Target, the DUF4258 domain-containing protein from Lentibacillus (possibly one domain of it): MIKYFQRNNWKGNVKGKGDKKLDILKTIKKNIITGKWWFSAHALKKCDEREIDIEKLVISLIEGEIIEDYPDDPRGHSCLILSYIKNQSVHTVCAIKDGSAIFITAYYPEPLNG

Starting nanobody, numbered sequentially along the chain: EVQLLESGGGLVQPGGSLRLSCAASGRTFSIRGMAWFRQAPGKERELVSEIFGDDSTNYADSVKGRFTISRDNSKNTLYLQMNSLKPEDTAVYYCNAQLGGYSGGKSYWGQGTLVTVSS

Backbone model:
Amino acid sequence: MIKYFQRNNWKGNVKGKGDKKLDILKTIKKNIITGKWWFSAHALKKCDEREIDIEKLVISLIEGEIIEDYPDDPRGHSCLILSYIKNQSVHTVCAIKDGSAIFITAYYPEPLNG
Amino acid sequence: EVQLLESGGGLVQPGGSLRLSCAASGRTFSIRGMAWFRQAPGKERELVSEIFGDDSTNYADSVKGRFTISRDNSKNTLYLQMNSLKPEDTAVYYCNAQLGGYSGGKSYWGQGTLVTVSS
């Protein structure tokens, strides 16, 4: 759990172009639209502490972009998604578990110019 | 709706063990994940451990190697096995269940069970 949050190796590459097996983002967005999603206990706690509106966050993920992809995560395929609530960027760690999208953590990224 | 009832708390000496249970009732088919939290006097409630639908687990660093979360789906019961207990584990322990979908990330809490680790 904490490993997902603390591993902040940002890469701008989108994976899975032309290969449906690698398009976890498409699967997550479909699961959001069809109501097959949920938050981990850790994610709910962090959203509360960080004042992230979970309803707005889920909606924002429909237009999100993958910033890191973790296809070999031993806990299952997961990824880091960038989305926006209004003009505020948000990072969300998402995975597919039991046919549903799970949101493992979320945070406002730190500003680049402090 | 979901109702959660914890049990198994009590007074134990340092180094001892306890097993907490959390019985879930109601619309339990809606539960996607379950967790244990704890709250010591004057402290914020903190996540102790959680278990997901695929039986994968997560633990706070302070309890890794000492606590084990598990569940029995036939009994709709969540467990926390607590070994090598320390005075700093003293807290009210709460069961928590997460629902999915258009419930808006809704979760349910039990009433809590007190664990006291003291000489």
């Amino acid at each position: 759990m904490i490993k997902y949050f603390q591993r902040n190796n940002w890469k701008g590459n989108v994976k899975g172009k032309g290969d449906k097996k690698l398009d976890i983002l498409k699967t997550i967005k479909k699961n959001i639209i069809t109501g097959k999603w949920w938050f981990s206990a850790h994610a709910l706690k962090k959203c509360d502490e960080r004042e992230i509106d979970i309803e707005k966050l889920v909606i924002s993920l429909i237009e999100g972009e993958i910033i890191e992809d973790y296809p070999d995560d031993p806990r299952g395929h997961s990824c880091l998604i960038l989305s926006y609530i209004k003009n505020q960027s948000v990072h969300t760690v998402c995975a597919i578990k039991d046919g549903s999208a799970i949101f493992i953590t979320a945070y406002y990224p730190e500003p680049l110019n402090g | 709706e979901v109702q959660l009832l914890e049990s198994g708390g009590g007074l134990v000496q340092p180094g001892g063990s306890l097993r907490l249970s959390c019985a879930a009732s109601g619309r339990t088919f809606s539960i996607r994940g379950m967790a244990w939290f704890r709250q010591a006097p004057g402290k914020e409630r903190e996540l102790v451990s959680e278990i997901f639908g695929d039986d994968s687990t997560n633990y706070a660093d302070s309890v890794k190697g000492r606590f084990t979360i598990s569940r029995d789906n036939s009994k709709n019961t969540l467990y926390l096995q607590m070994n090598s207990l320390k005075p700093e584990d003293t807290a009210v322990y709460y069961c928590n269940a997460q629902l999915g979908g258009y419930s808006g990330g809704k979760s349910y809490w039990g009433q809590g069970t007190l664990v006291t680790v003291s000489s």

All structures here, and all verdicts on whether binding rises, falls or holds steady, are computed rather than measured.

## Trial 1

Problem: How does the starting nanobody respond to Y59R in CDR2 together with G104P+S107N in CDR3?

Solution: It is predicted to bind much more weakly. Binder Y59 had no steady contact, G104 grazed target W37 and I54, and S107 grazed target L44. The variant has no reliable pose, and these faint contacts do not explain the loss.

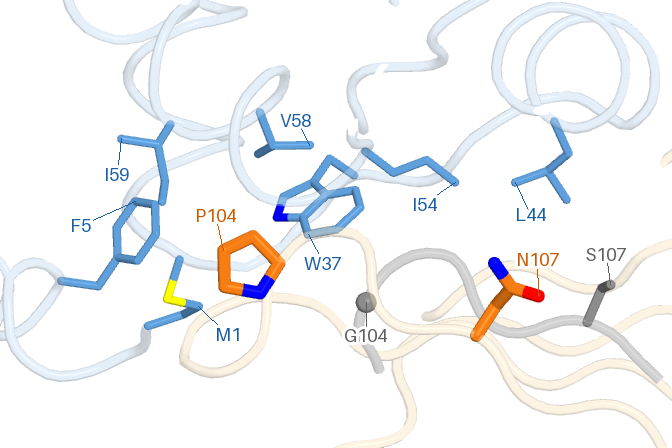
G104P+S107N near target W37, L44 and I54, with old side chains gray, new ones orange and target residues blue. These views use one predicted model apiece and draw its polar contacts as dashes; the text goes by what most predictions agree on, which may be fewer bonds.

## Trial 2

Problem: What if G104P+S107N is paired with N58D in CDR2 instead?

Solution: Computed binding goes down from the start. Binder N58 had no stable partner, and the added acid cannot be placed with confidence. The CDR3 pair shared with trial 1 is suspect, but neither trial isolates it.

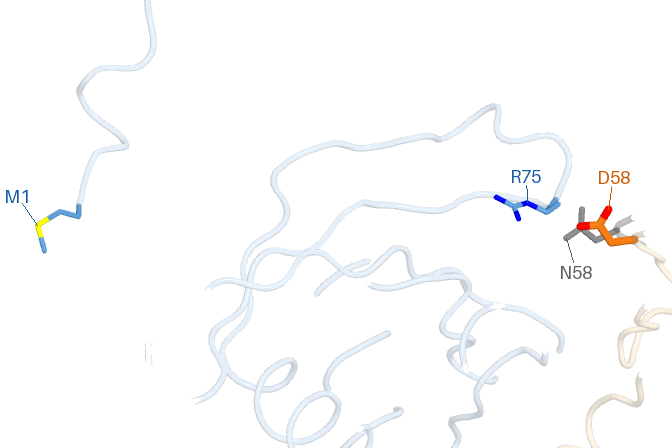
N58D with target M1 and R75.

## Trial 3

Problem: What does F52Y+S56Y+G104P, with two tyrosines in CDR2, do to the starting design?

Solution: It brings a large predicted loss. Binder F52 lay against target W38, S40 and I102, while S56 only brushed target K97. With the new pose uncertain, no single mutation can be blamed.

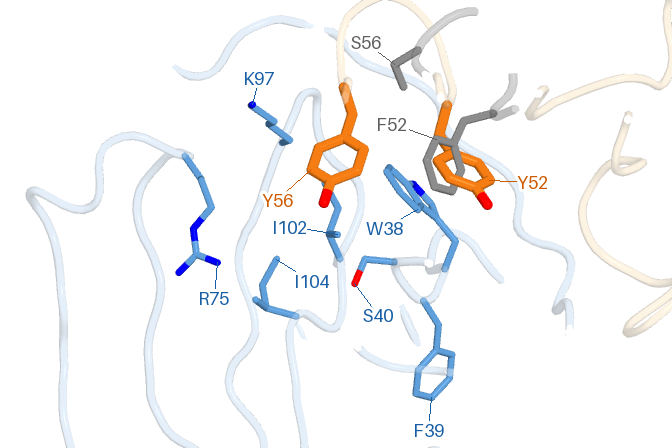
F52Y+S56Y among target W38, S40, R75, K97 and I102.

## Trial 4

Problem: How does F52Y fare alone?

Solution: It is a far poorer predicted binder than the start, with no dependable pose. Tyrosine adds only a hydroxyl, which may be hard to accommodate by target W38 and I102 while the rest of the loop is unchanged.

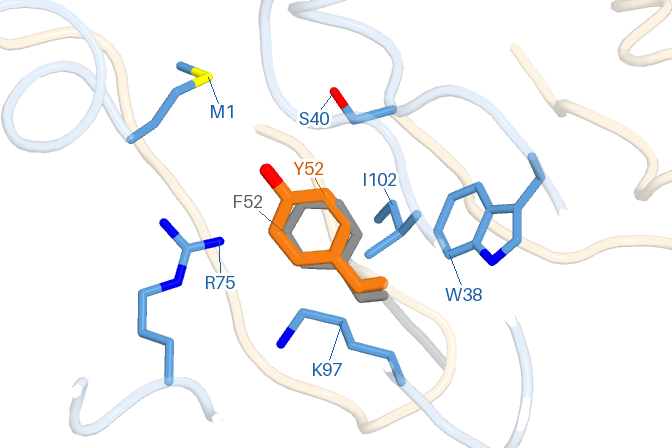
F52Y laid onto the earlier pose, beside target W38, S40 and I102.

## Trial 5

Problem: And G104P alone?

Solution: Computed binding falls. The proline rests on target E55, whereas the glycine skimmed target W37 and I54. Proline restricts the backbone, and in this setting one new contact may not repay the constraint.

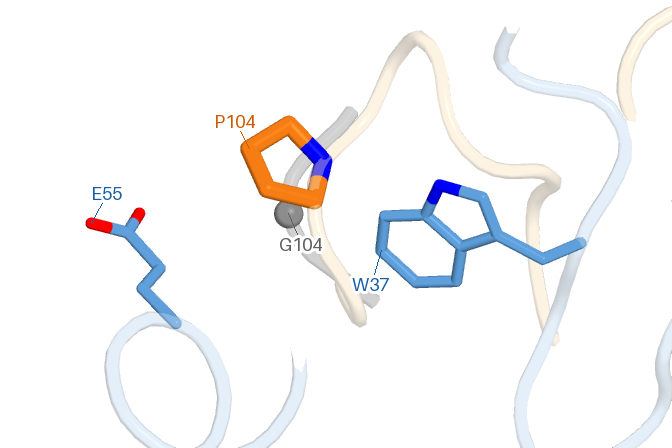
G104P with target W37 and E55.

## Trial 6

Problem: What follows from F52Y+S56Y+N58D, all in CDR2?

Solution: This variant is predicted to bind more tightly than the start and becomes the current lead. Binder Y52 lies against target S40, Y56 against R75, and D58 against M1. An aromatic ring suits arginine's broad, flat side chain. Binder L47 also gains contact with target A41, and the salt bridge to target K97 passes from binder D54 to D55. Since F52Y alone gave a predicted loss, the gain seems to depend on its companions.

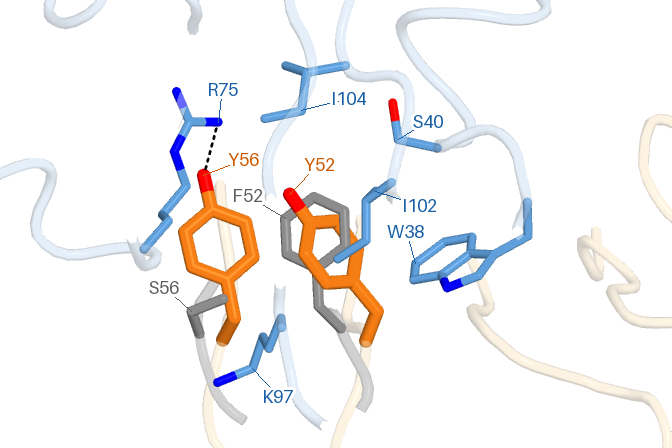
F52Y+S56Y with target W38, S40, R75 and K97.

## Trial 7

Problem: The current lead carries F52Y+S56Y+N58D. What does adding D55L in CDR2 do?

Solution: Computed binding drops sharply, and no convincing pose remains. Binder D55 formed the salt bridge with target K97. Leucine is similar in shape but uncharged, so the missing charge pair is a likely cause.

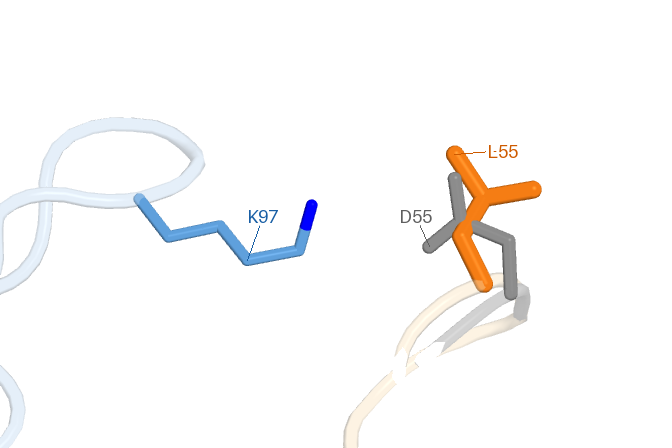
D55L laid onto the earlier pose, next to target K97.

## Trial 8

Problem: How does the current lead take S103P+G104P+S107N in CDR3?

Solution: The result is expected to be a much weaker binder. Binder S103 had no lasting contact, while G104 and S107 only brushed target W37 and L44, respectively. Those contacts offer no explanation, and the variant's placement is unresolved.

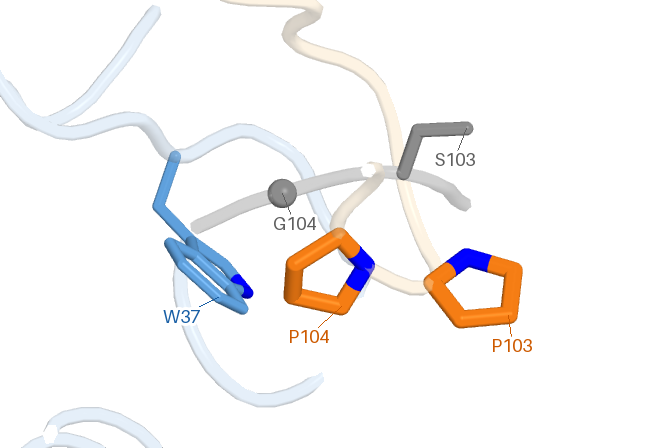
S103P+G104P laid onto the earlier pose, near target W37.

## Trial 9

Problem: What happens with R32F+Y52F+Q98N, one mutation in each CDR?

Solution: A large predicted loss follows, with no trustworthy pose. Binder R32 lay on target W38, Y52 on S40, and Q98 on S40 and A41. Three contacting side chains change at once, so their effects cannot be separated.

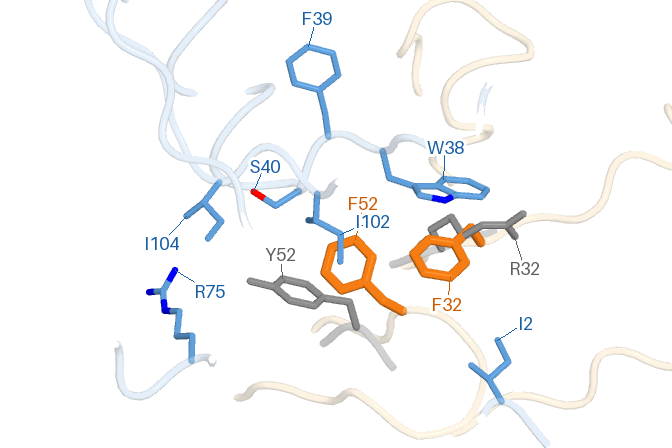
R32F+Y52F among target W38, S40, R75 and I102.

## Trial 10

Problem: What is the effect of Y56D in CDR2?

Solution: The variant is predicted to bind far more weakly than the current lead. Binder Y56 rested against target R75. Aspartate could in principle pair with arginine, but no reliable complex emerges, suggesting that the ring's surface and reach matter more here than opposite charge.

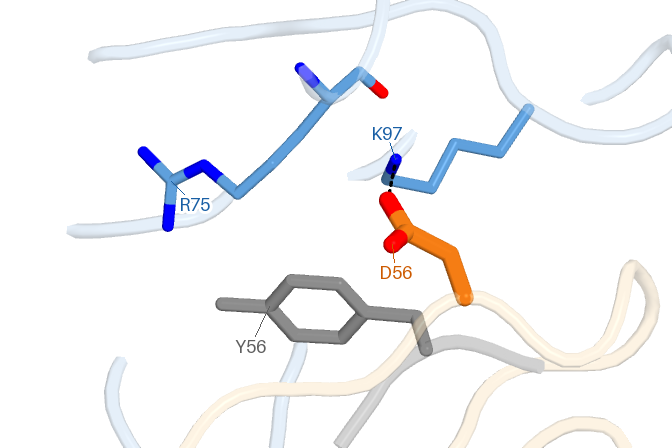
Y56D with target R75 and K97.

## Trial 11

Problem: How does G104L in CDR3 compare with the current lead?

Solution: It is a much poorer predicted binder, without a settled pose. Binder G104 only skimmed target W37. Leucine offers hydrophobic surface, but its bulk or backbone preferences may not suit this part of the loop.

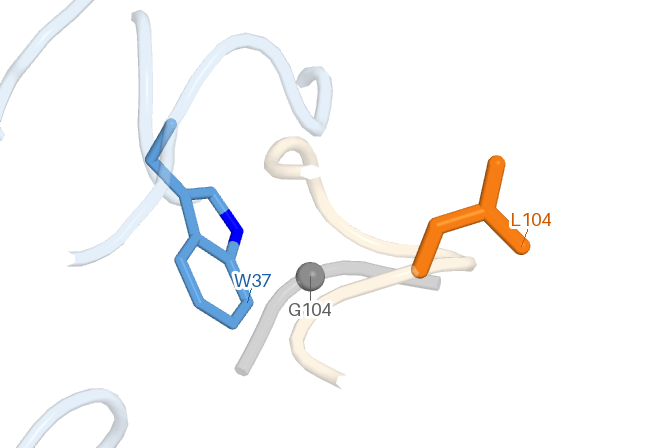
G104L laid onto the earlier pose, beside target W37.

## Trial 12

Problem: What does Y52G do in CDR2?

Solution: Computed binding goes down steeply, and the pose becomes uncertain. Glycine removes the ring that lay on target S40 and loosens the backbone. Both leads so far have an aromatic here, which probably helps seat the loop.

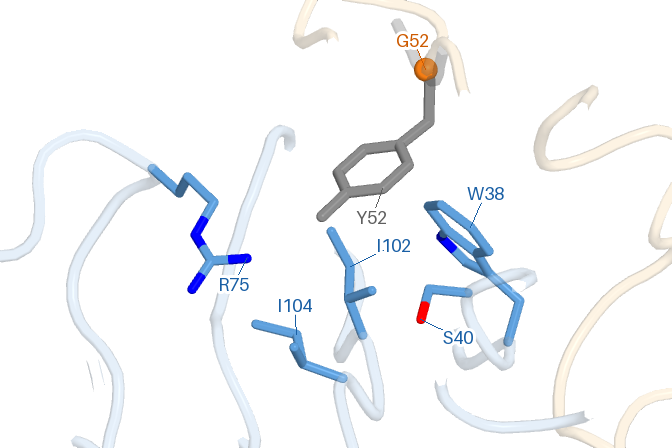
Y52G laid onto the earlier pose, by target W38, S40 and I102.

## Trial 13

Problem: What comes of G33L in CDR1 combined with G104L+G105Y in CDR3?

Solution: The predicted loss is large. Binder G33 grazed target W38, G104 grazed W37, and G105 grazed W37 and I54. Crowding is plausible, though no firm pose shows it, and G104L alone already gave a large predicted loss.

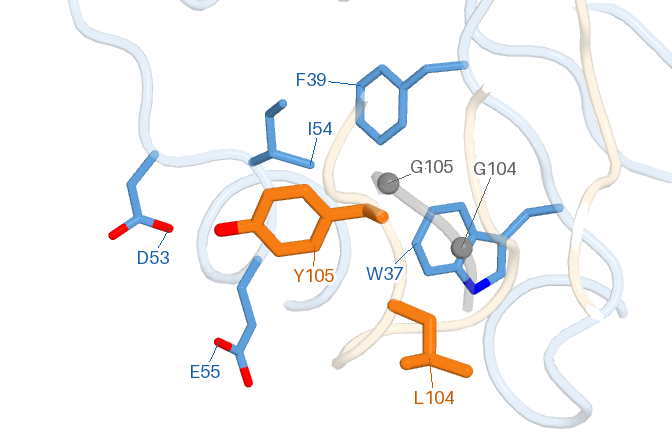
G104L+G105Y near target W37, I54 and E55.

## Trial 14

Problem: How does the current lead fare with R32S+Q98S+G105D, in CDR1 and CDR3?

Solution: It is expected to become a far weaker binder, and it cannot be positioned reliably. Serines may be too short to replace binder R32 on target W38 and binder Q98 on target S40 and A41. The new acid could also be unwelcome near hydrophobic target W37 and I54.

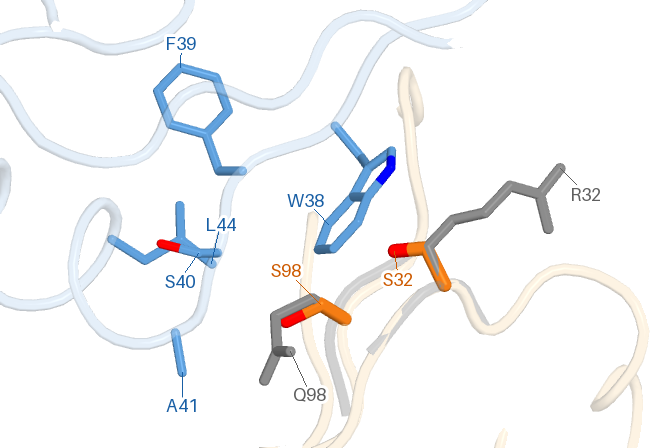
R32S+Q98S laid onto the earlier pose, with target W38, S40 and A41.

## Trial 15

Problem: What does Y56Q+Q98W+G104F, spanning CDR2 and CDR3, do?

Solution: Computed binding falls a long way. The binder gives up its ring on target R75 and adds bulky rings where Q98 met target S40 and A41 and where G104 brushed target W37. Lacking a credible pose, lost packing and crowding both remain possible causes.

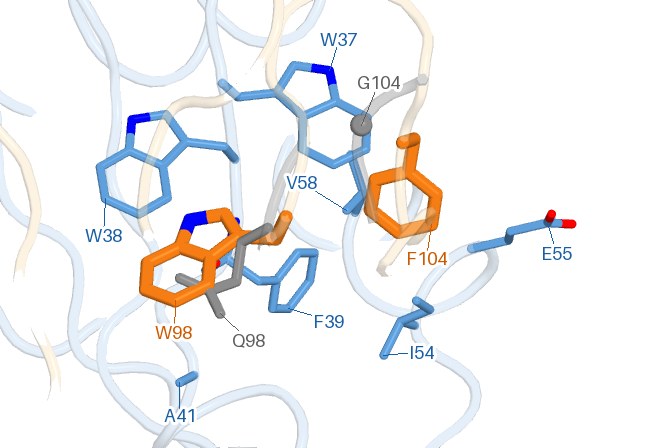
Q98W+G104F laid onto the earlier pose, near target W37, A41 and I54.

## Trial 16

Problem: What is the result of E50P+D55N+Y56Q, in and around CDR2?

Solution: This is a far poorer predicted binder, with no clear pose. Binder E50 hydrogen-bonded to the backbone of target A41 and H42, which proline's side chain cannot do. The charge facing target K97 and the ring on target R75 also go, so any of the three could be responsible.

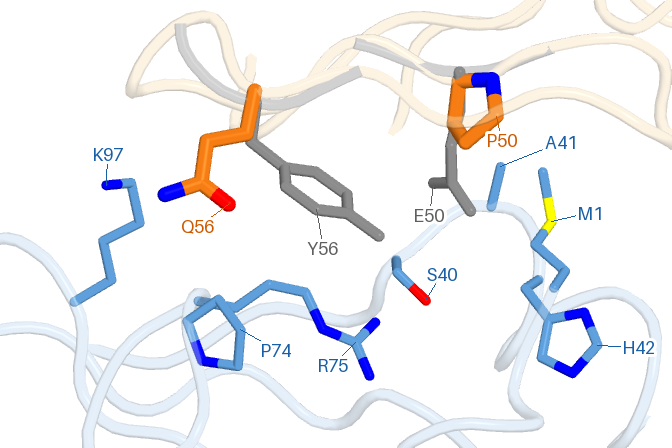
E50P+Y56Q laid onto the earlier pose, with target A41, H42 and R75.

## Trial 17

Problem: What about G53E in CDR2 together with G104P+K106E in CDR3?

Solution: Computed binding goes up, and this becomes the current lead. Binder P104 now nestles against target W37, I54 and E55, a largely hydrophobic patch suited to its ring. Binder E53 lightly touches target W38 and S100, where glycine had no steady contact, and position 106 still has none. The bridge to target K97 returns from binder D55 to D54, despite the like charge of target D98 nearby. G104P gave a predicted loss in trial 5, so context seems to matter, and the credit stays shared.

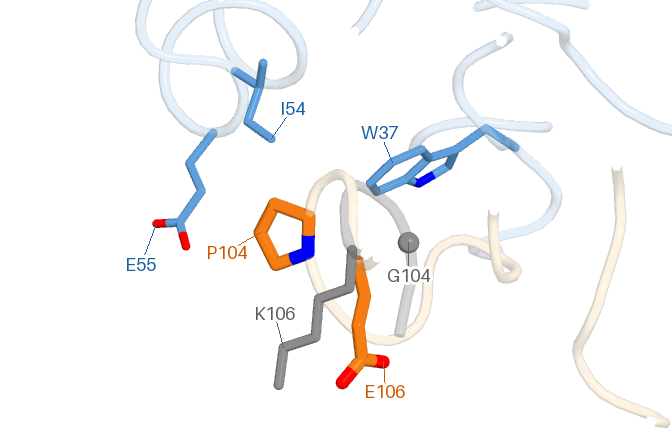
G104P+K106E with target W37, I54 and E55, the old binder laid onto the new pose.

## Trial 18

Problem: The current lead now also carries G53E+G104P+K106E. What does R32Y in CDR1 do to it?

Solution: It causes a large predicted loss and leaves the pose in doubt. Binder R32 lay against target W38. Arginine's flexibility and positive charge may suit the tryptophan ring better than another aromatic does, consistent with the earlier predicted losses involving R32F and R32S.

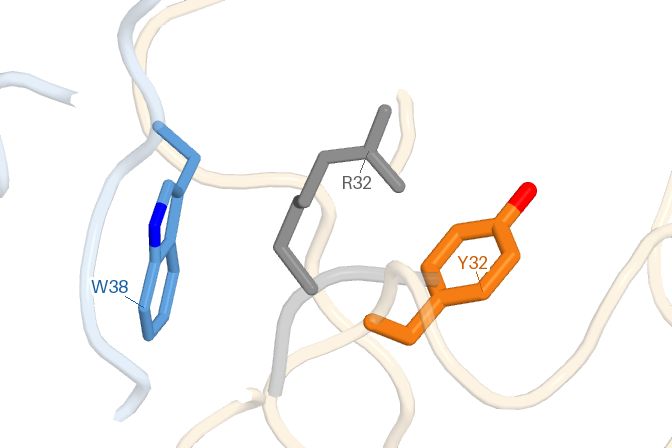
R32Y laid onto the earlier pose, against target W38.

## Trial 19

Problem: What does S103P in CDR3 do to the current lead?

Solution: The variant is predicted to bind more tightly and is kept. Binder S103 brushed target W37, and the proline has no steady contact, but its neighbours gain some. Binder Y102 hydrogen-bonds to the backbone of target I32 and packs against W37, while binder P104 reaches target V58. The proline probably helps by shaping the loop. The same proline pair appeared in trial 8, but with S107N and without G53E+K106E.

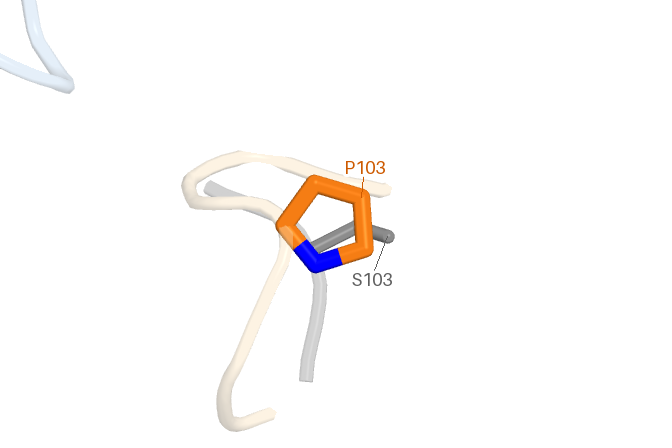
S103P, with no target residue close enough to be drawn.

## What the target wants

The best design overall carries F52Y+G53E+S56Y+N58D+S103P+G104P+K106E. It is predicted to bind far more tightly than the start, with a confidently modelled interface.

Final sequence: EVQLLESGGGLVQPGGSLRLSCAASGRTFSIRGMAWFRQAPGKERELVSEIYEDDYTDYADSVKGRFTISRDNSKNTLYLQMNSLKPEDTAVYYCNAQLGGYPPGESYWGQGTLVTVSS

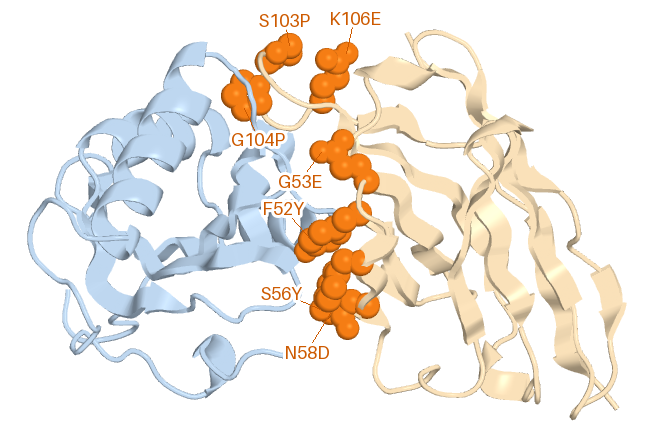
The final complex, with the target pale blue, the binder pale orange and side chains that differ from the start as orange spheres.

The predictions favor arginine at binder position 32 against target W38, an aromatic at 52 over target W38, S40 and I102, and tyrosine at 56 against target P74 and R75. They also favor an aspartate at binder 54 or 55 to pair with target K97. Around target A41, binder F37, L47, E50 and Q98 supply packing, and E50 hydrogen-bonds to the backbone, although none of these four was tested alone.

In CDR3, the predictions favor a loop fitted around target W37. Binder G101 pairs with its backbone, Y102 and P104 pack against it, and P103 appears to hold the shape.

They disfavor removing the rings at binder 52 or 56, replacing R32, losing the acid that pairs with target K97, and placing large side chains at binder 104. F52Y and G104P each lower computed binding alone yet belong to the best design, so both are favored only in combination.